Refining a nanobody against an Spx/MgsR family regulator

The binder covers a patch of helices and loops where lysines and arginines mix with a few acidic and nonpolar side chains. This surface belongs to an Spx/MgsR family RNA polymerase-binding regulatory protein from Aliikangiella. All structures and outcomes here come from computation, not experiment.

Target sequence: MSNALQVYGIRNCDTVKKALKWLNENQLDTEFHDFKKESLPEAVVAEWFSQIDQKKLINRRGLTWRKLDDSQKALTEPSDLIPLIIENPTLVKRPVVFHQGVWSVGYDESDWQSRFL

Starting nanobody: EVQLVESGGGLVQPGGSLRLSCAASGVDTSDSVMGWFRQAPGKGREFVATHDIIGYSTRTNYADSVKGRFTISRDNAGNSVYLQMNSLRAEDTAVYYCLFSDEYYSDDPEEEEYWGQGTQVTVSS

A model of the two together, with the target as the first chain:
Amino acid sequence: MSNALQVYGIRNCDTVKKALKWLNENQLDTEFHDFKKESLPEAVVAEWFSQIDQKKLINRRGLTWRKLDDSQKALTEPSDLIPLIIENPTLVKRPVVFHQGVWSVGYDESDWQSRFL
Amino acid sequence: EVQLVESGGGLVQPGGSLRLSCAASGVDTSDSVMGWFRQAPGKGREFVATHDIIGYSTRTNYADSVKGRFTISRDNAGNSVYLQMNSLRAEDTAVYYCLFSDEYYSDDPEEEEYWGQGTQVTVSS
């Protein structure tokens, strides 16, 4: 069924662990996609850009971003950023969640209570 | 409880070489990044080089300004990182800070970054 929450992240990430615990405690049917174990599909990342502001999606304060060269840091278009994210998945803020046609990024207990319960 | 100790800085002539070392204690080295940033007087910290352990793989990253001149390496245990700096230039003069990060496990890099006290590198012309 397409009603399962789709959760993208890294299972050992603290925020993702909190999010998965909350989902389990509320008995929400969840499918977890660990992008440390599996590469991110291009089509999925493209959907993220279609619904999520890239300022919210991409961690430009983190070490992965700071290690990029100047030409990579200058990229602004989703078509250029998608391959960058696939090669550097820790650029993505976690978790990224899909439910009933809507993508969002981050664990927000208040928002999740209103959206999923 | 995380501690990083840098060594190997000093005064060197242009064209010379130095080797920096950084030893980490109190860390889990799996899925971790170690490396160096540097800070010249009156400037912010800028990226120099990192050695990343990602599962069973490793990756090295270099700032464009140091590619071909600097080489980063890491010991087998992953607790120590080394920076071989060759063909040094006056512009390489800075305090070099060791970094440890386990960024794979957090999306808040300020809470997951640990820094050493710094070691001065001076390249005098």
């Amino acid at each position: 069924m397409s009603n399962a929450l789709q959760v993208y992240g890294i299972r050992n990430c603290d925020t993702v662990k909190k999010a998965l615990k909350w989902l389990n405690e509320n008995q929400l049917d969840t499918e977890f996609h660990d992008f440390k174990k599996e590469s991110l599909p291009e089509a999925v990342v493209a959907e993220w850009f279609s619904q999520i502001d890239q300022k919210k999606l991409i961690n430009r304060r983190g070490l992965t971003w700071r290690k990029l060269d100047d030409s990579q840091k200058a990229l602004t278009e989703p078509s250029d950023l998608i391959p960058l994210i696939i090669e550097n998945p820790t650029l993505v803020k976690r978790p990224v969640v899909f439910h009933q046609g809507v993508w969002s990024v981050g664990y927000d207990e208040s928002d999740w209570q209103s959206r999923f319960l | 409880e995380v501690q990083l100790v840098e060594s190997g800085g000093g005064l060197v002539q242009p064209g010379g070489s130095l080797r920096l070392s950084c030893a980490a204690s109190g860390v889990d080295t799996s899925d971790s990044v170690m490396g160096w940033f540097r800070q010249a007087p009156g400037k912010g910290r800028e990226f120099v080089a990192t050695h990343d352990i990602i599962g069973y793989s490793t990756r090295t990253n270099y700032a464009d300004s140091v590619k071909g001149r600097f080489t980063i390496s890491r010991d087998n245990a992953g607790n120590s990182v080394y920076l071989q700096m060759n063909s040094l230039r006056a512009e390489d003069t800075a305090v070099y800070y060791c970094l440890f990060s386990d960024e794979y496990y957090s999306d808040d890099p300020e809470e997951e970054e640990y820094w050493g006290q710094g070691t001065q590198v001076t390249v005098s012309s």

Numbering runs sequentially along each chain, without an antibody scheme. Initially, the binder's V33, F37 and L99 gather around target L63, while its D31, D52, E110 and E113 form salt bridges with target K36, K67, R61 and R66, respectively. Each round alters the working design, the best binder so far.

Round 1 changes D to Y at position 31, Y to M at 105 and E to G at 110, and predicted binding gets worse. Two acids that paired with target K36 and R61 are gone, as is the tyrosine that hydrogen-bonded to K36. Lost charge pairing may be responsible, but the variant cannot be placed reliably.

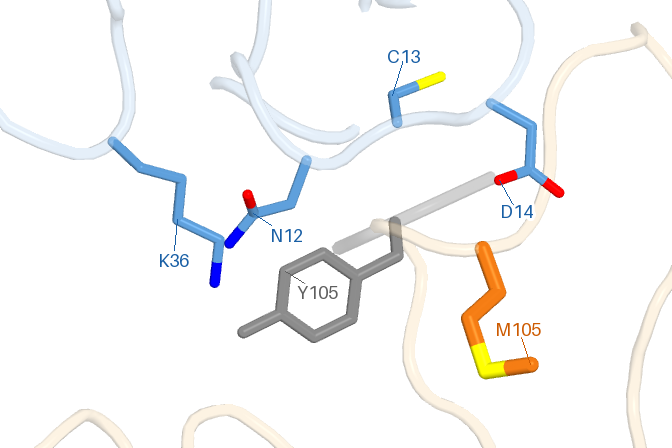
Y to M at position 105, with the old side chain gray, the new one orange, and target N12, C13, D14 and K36 blue. These views use one predicted model apiece and draw its polar contacts as dashes; a bond that most other predictions lack is treated as absent in the text.

In round 2, E to P at position 103, in CDR3, greatly boosts predicted binding. The glutamate lay against target L63 and T64 and hydrogen-bonded to T64. Proline rests on target T90 instead and keeps the backbone hydrogen bond to target R94. Nearby, binder D107 gains a hydrogen bond while Y105 and S106 each lose one. Proline restricts the backbone, so it may steady a useful loop shape. The change is kept.

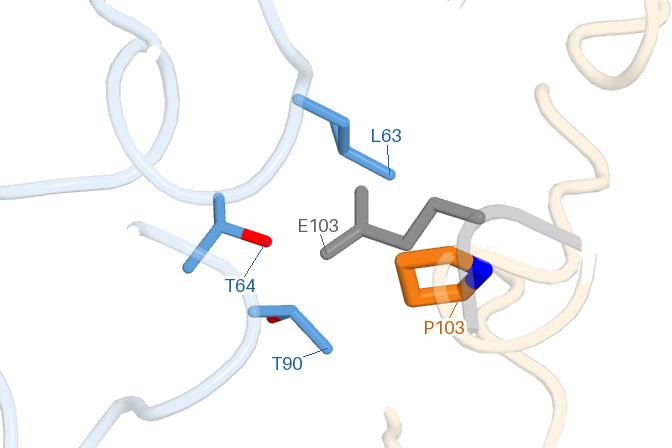
E to P at position 103, with target L63, T64 and T90.

With I to R at position 54 in round 3, modelled association deteriorates sharply. This CDR2 isoleucine had no lasting target contact, and the variant's placement is uncertain, so contacts offer no explanation.

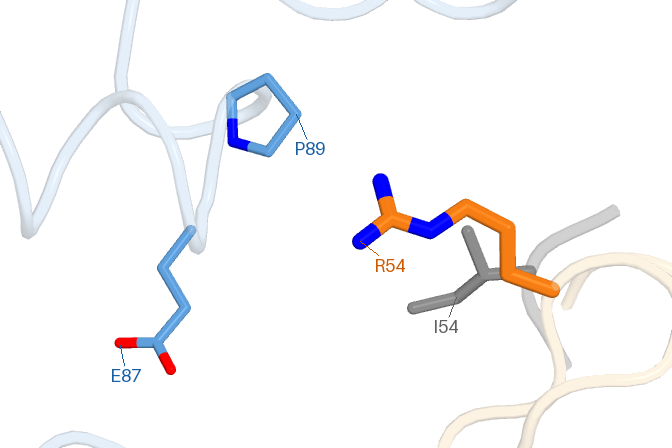
I to R at position 54, with target E87 and P89.

The round 4 variant, with Y to W at position 104, Y to G at 105 and E to D at 113, is predicted to bind about as well as the working design. Tryptophan keeps the packing against target I10, K36 and T90, adding P89 and a backbone hydrogen bond to R94. Glycine preserves the backbone bond to target D14, which needs no side chain, and aspartate still pairs with target R66. These changes are not carried forward.

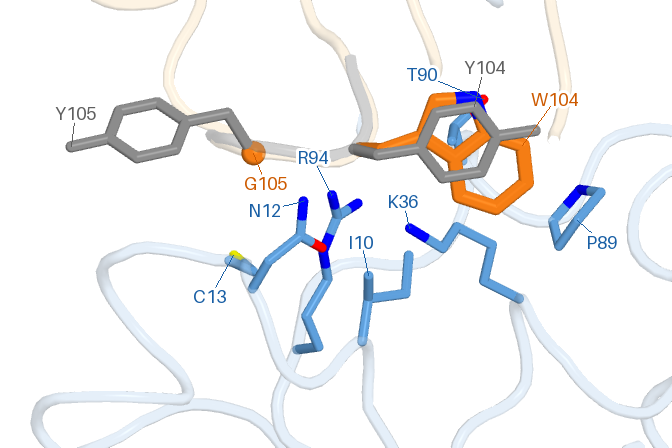
Y to W at position 104 and Y to G at 105, with target I10, N12, K36, P89 and T90.

When it comes to round 5, with L to E at position 99, Y to A at 104 and D to N at 107, predicted binding gets much worse. No dependable complex emerges. Placing a charge beside target L63 could be costly, as could removing the ring that covered target I10, K36 and T90.

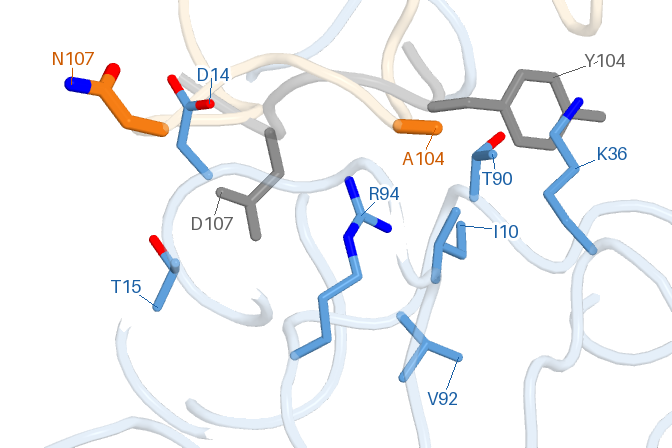
Y to A at position 104 and D to N at 107, with target I10, K36, T90 and R94.

In round 6, S to M at position 101 greatly reduces predicted binding. This CDR3 serine only grazed target L63. Methionine may be too large for the space, although there is no trustworthy model to confirm it.

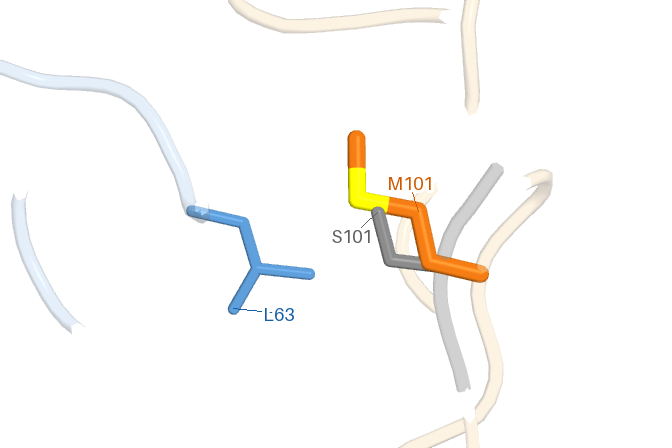
S to M at position 101, with target L63.

With round 7's D to I at position 31, Y to F at 104 and S to A at 106, computed association falls steeply. Isoleucine cannot replace the salt bridge from CDR1 to target K36, and the other changes each remove a hydroxyl. The new arrangement is unresolved, and no single change can be blamed.

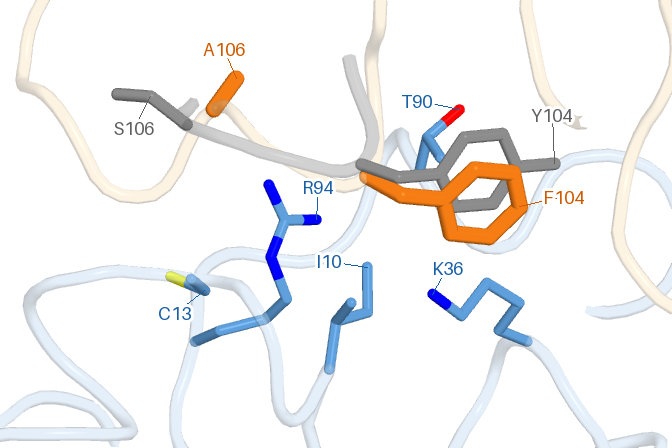
Y to F at position 104 and S to A at 106, with target I10, C13, K36, T90 and R94.

Round 8's variant, with D to E at position 31, D to N at 52 and R to L at 59, is expected to bind less well. E31 still pairs with target K36, but N52 loses the salt bridge to target K67. Leucine only brushes target E87, where arginine bonded to both E87 and N88. These CDR2 losses probably outweigh new contacts from binder T50 and N61 to target K67.

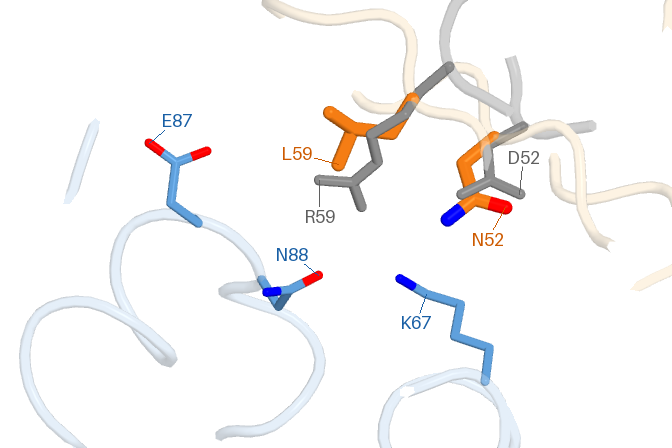
R to L at position 59 and D to N at 52, with target K67, E87 and N88.

As for V to H at position 33 in round 9, predicted binding gets worse. Both residues reach from CDR1 to target L63, so the contacts alone do not say why. A polar ring may simply suit leucine less well than a compact hydrocarbon does.

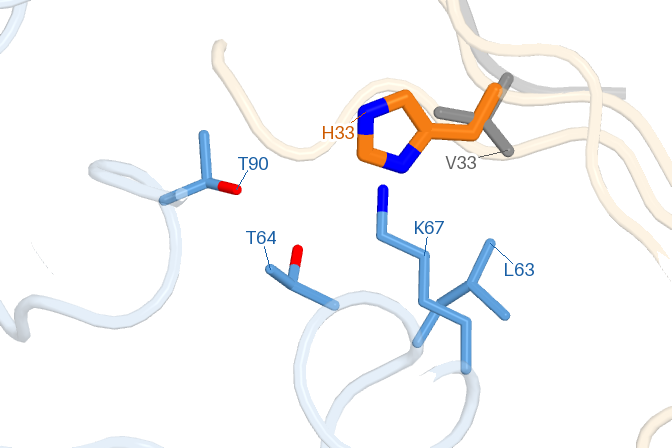
V to H at position 33, with target L63, T64, K67 and T90.

In round 10, D to G at position 107 reduces computed binding. The backbone hydrogen bond to target N59 survives, so the cost may lie in the extra flexibility that glycine gives CDR3.

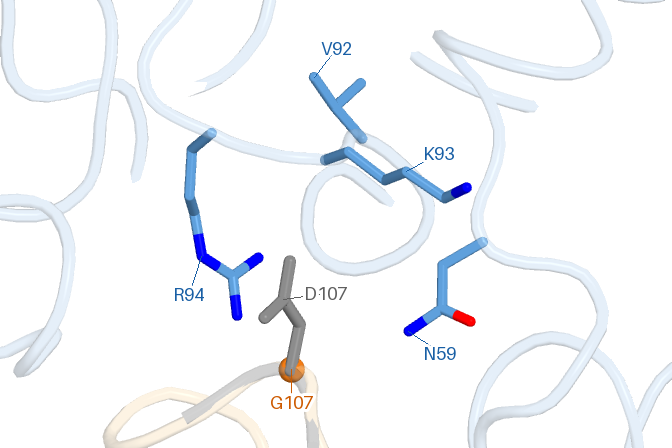
D to G at position 107, with target N59, V92, K93 and R94.

With Y to S at position 104, P to A at 109 and E to D at 113 in round 11, modelled association deteriorates greatly. The variant has no reliable docked structure. Since D113 kept its salt bridge in round 4, likelier causes are the missing ring at 104 or the loss of a stiff proline that skimmed target R61, G62 and R66.

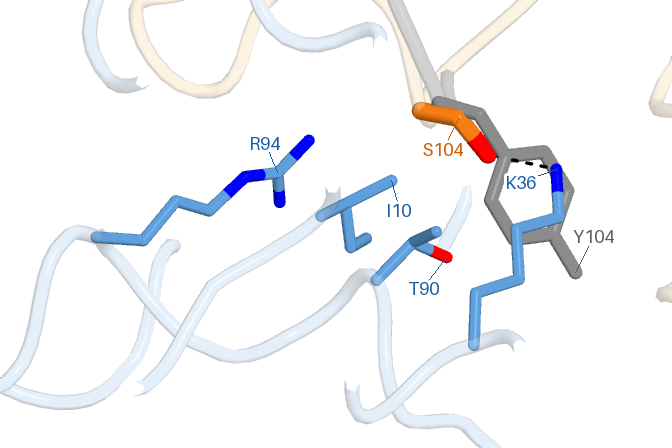
Y to S at position 104, with target I10, K36, T90 and R94.

The round 12 variant, D to R at position 102, is predicted to bind far better. Neither residue touches the target steadily, so the effect appears indirect. Binder S106 and D107 gain hydrogen bonds to target R94, and binder Y105 shifts its packing from target D14 to N12, suggesting that CDR3 settles differently. R102 joins the working design.

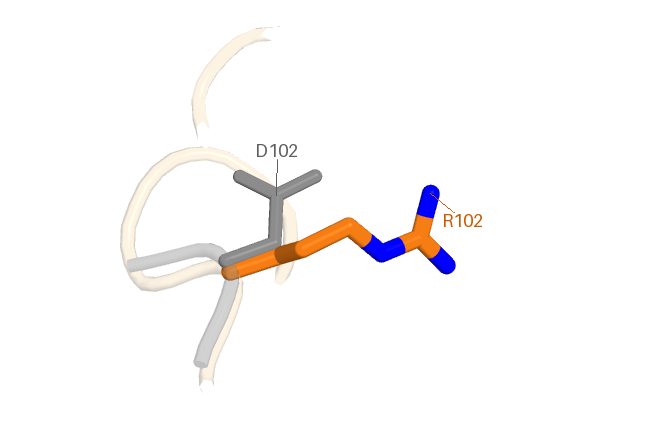
D to R at position 102, with no target residue close enough to draw.

Round 13 brings Y to V at position 104, Y to L at 105 and E to Y at 113, and predicted binding gets worse. Valine reaches target I10 but no longer K36 or T90, while leucine preserves the contacts at 105. Y113 trades the salt bridge with target R66 for contacts with target R61 and L63. Gains by binder F37 and E112 apparently do not compensate.

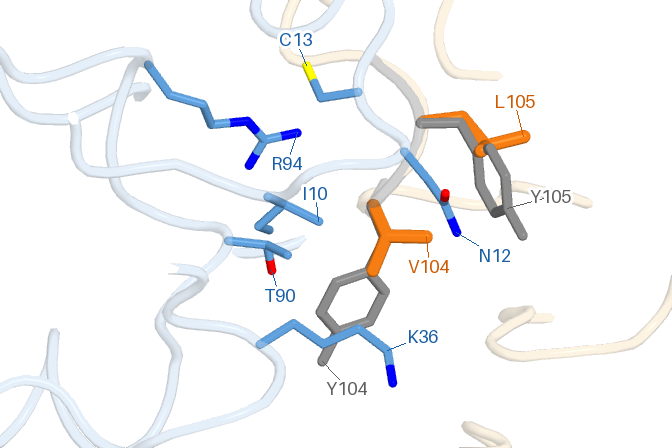
Y to V at position 104 and Y to L at 105, with target I10, N12, K36 and T90.

In round 14, I to R at position 54 greatly reduces the updated binder's predicted binding. Arginine lies against target P89, where isoleucine had no steady partner, and binder D31 loses its packing against target K36. Extra positive charge near that lysine may be unfavorable.

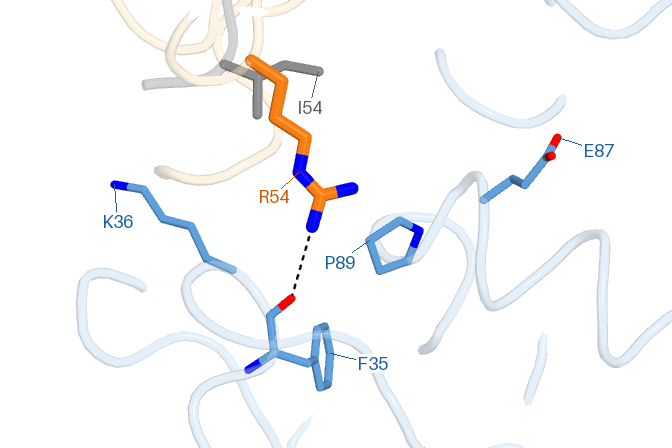
I to R at position 54, with target F35, K36, E87 and P89.

With D to E at position 52, D to N at 107 and E to N at 112 in round 15, modelled association improves. E52 keeps the salt bridge to target K67. N107 retains the aspartate's hydrogen bonds, adds another to target R94, and nestles against target K93 and R94. N112 removes a negative charge near target D14. Closer fit and reduced repulsion may both contribute, and all three changes are kept.

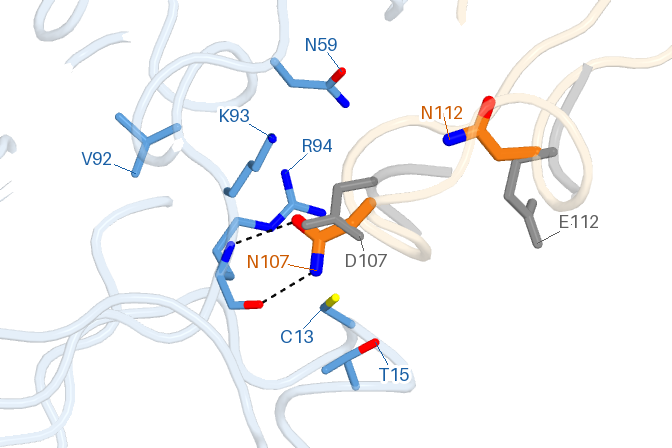
D to N at position 107 and E to N at 112, with target T15, N59, K93 and R94.

The best design combines E52, R102, P103, N107 and N112, and is predicted to bind far better than the starting nanobody.

Final sequence: EVQLVESGGGLVQPGGSLRLSCAASGVDTSDSVMGWFRQAPGKGREFVATHEIIGYSTRTNYADSVKGRFTISRDNAGNSVYLQMNSLRAEDTAVYYCLFSRPYYSNDPEENEYWGQGTQVTVSS

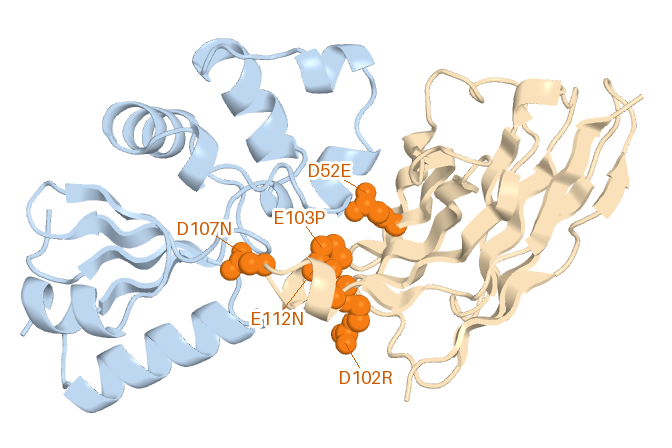
The final complex, with the target pale blue, the binder pale orange and the changed side chains as orange spheres.

Against this target, the predictions favor nonpolar side chains at binder positions 33, 37 and 99 around target L63. They favor acids at 31, 52 and 113 facing target K36, K67 and R66, and arginine at 59 near target E87 and N88, though this evidence comes from combined changes.

In CDR3, arginine at 102 and proline at 103 have the clearest support. Combined changes also point to tyrosine or tryptophan at 104, asparagine at 107 beside target R94, and a neutral residue at 112, while 105 holds target D14 through its backbone. The predictions argue against histidine at 33, arginine at 54, methionine at 101 and glycine at 107.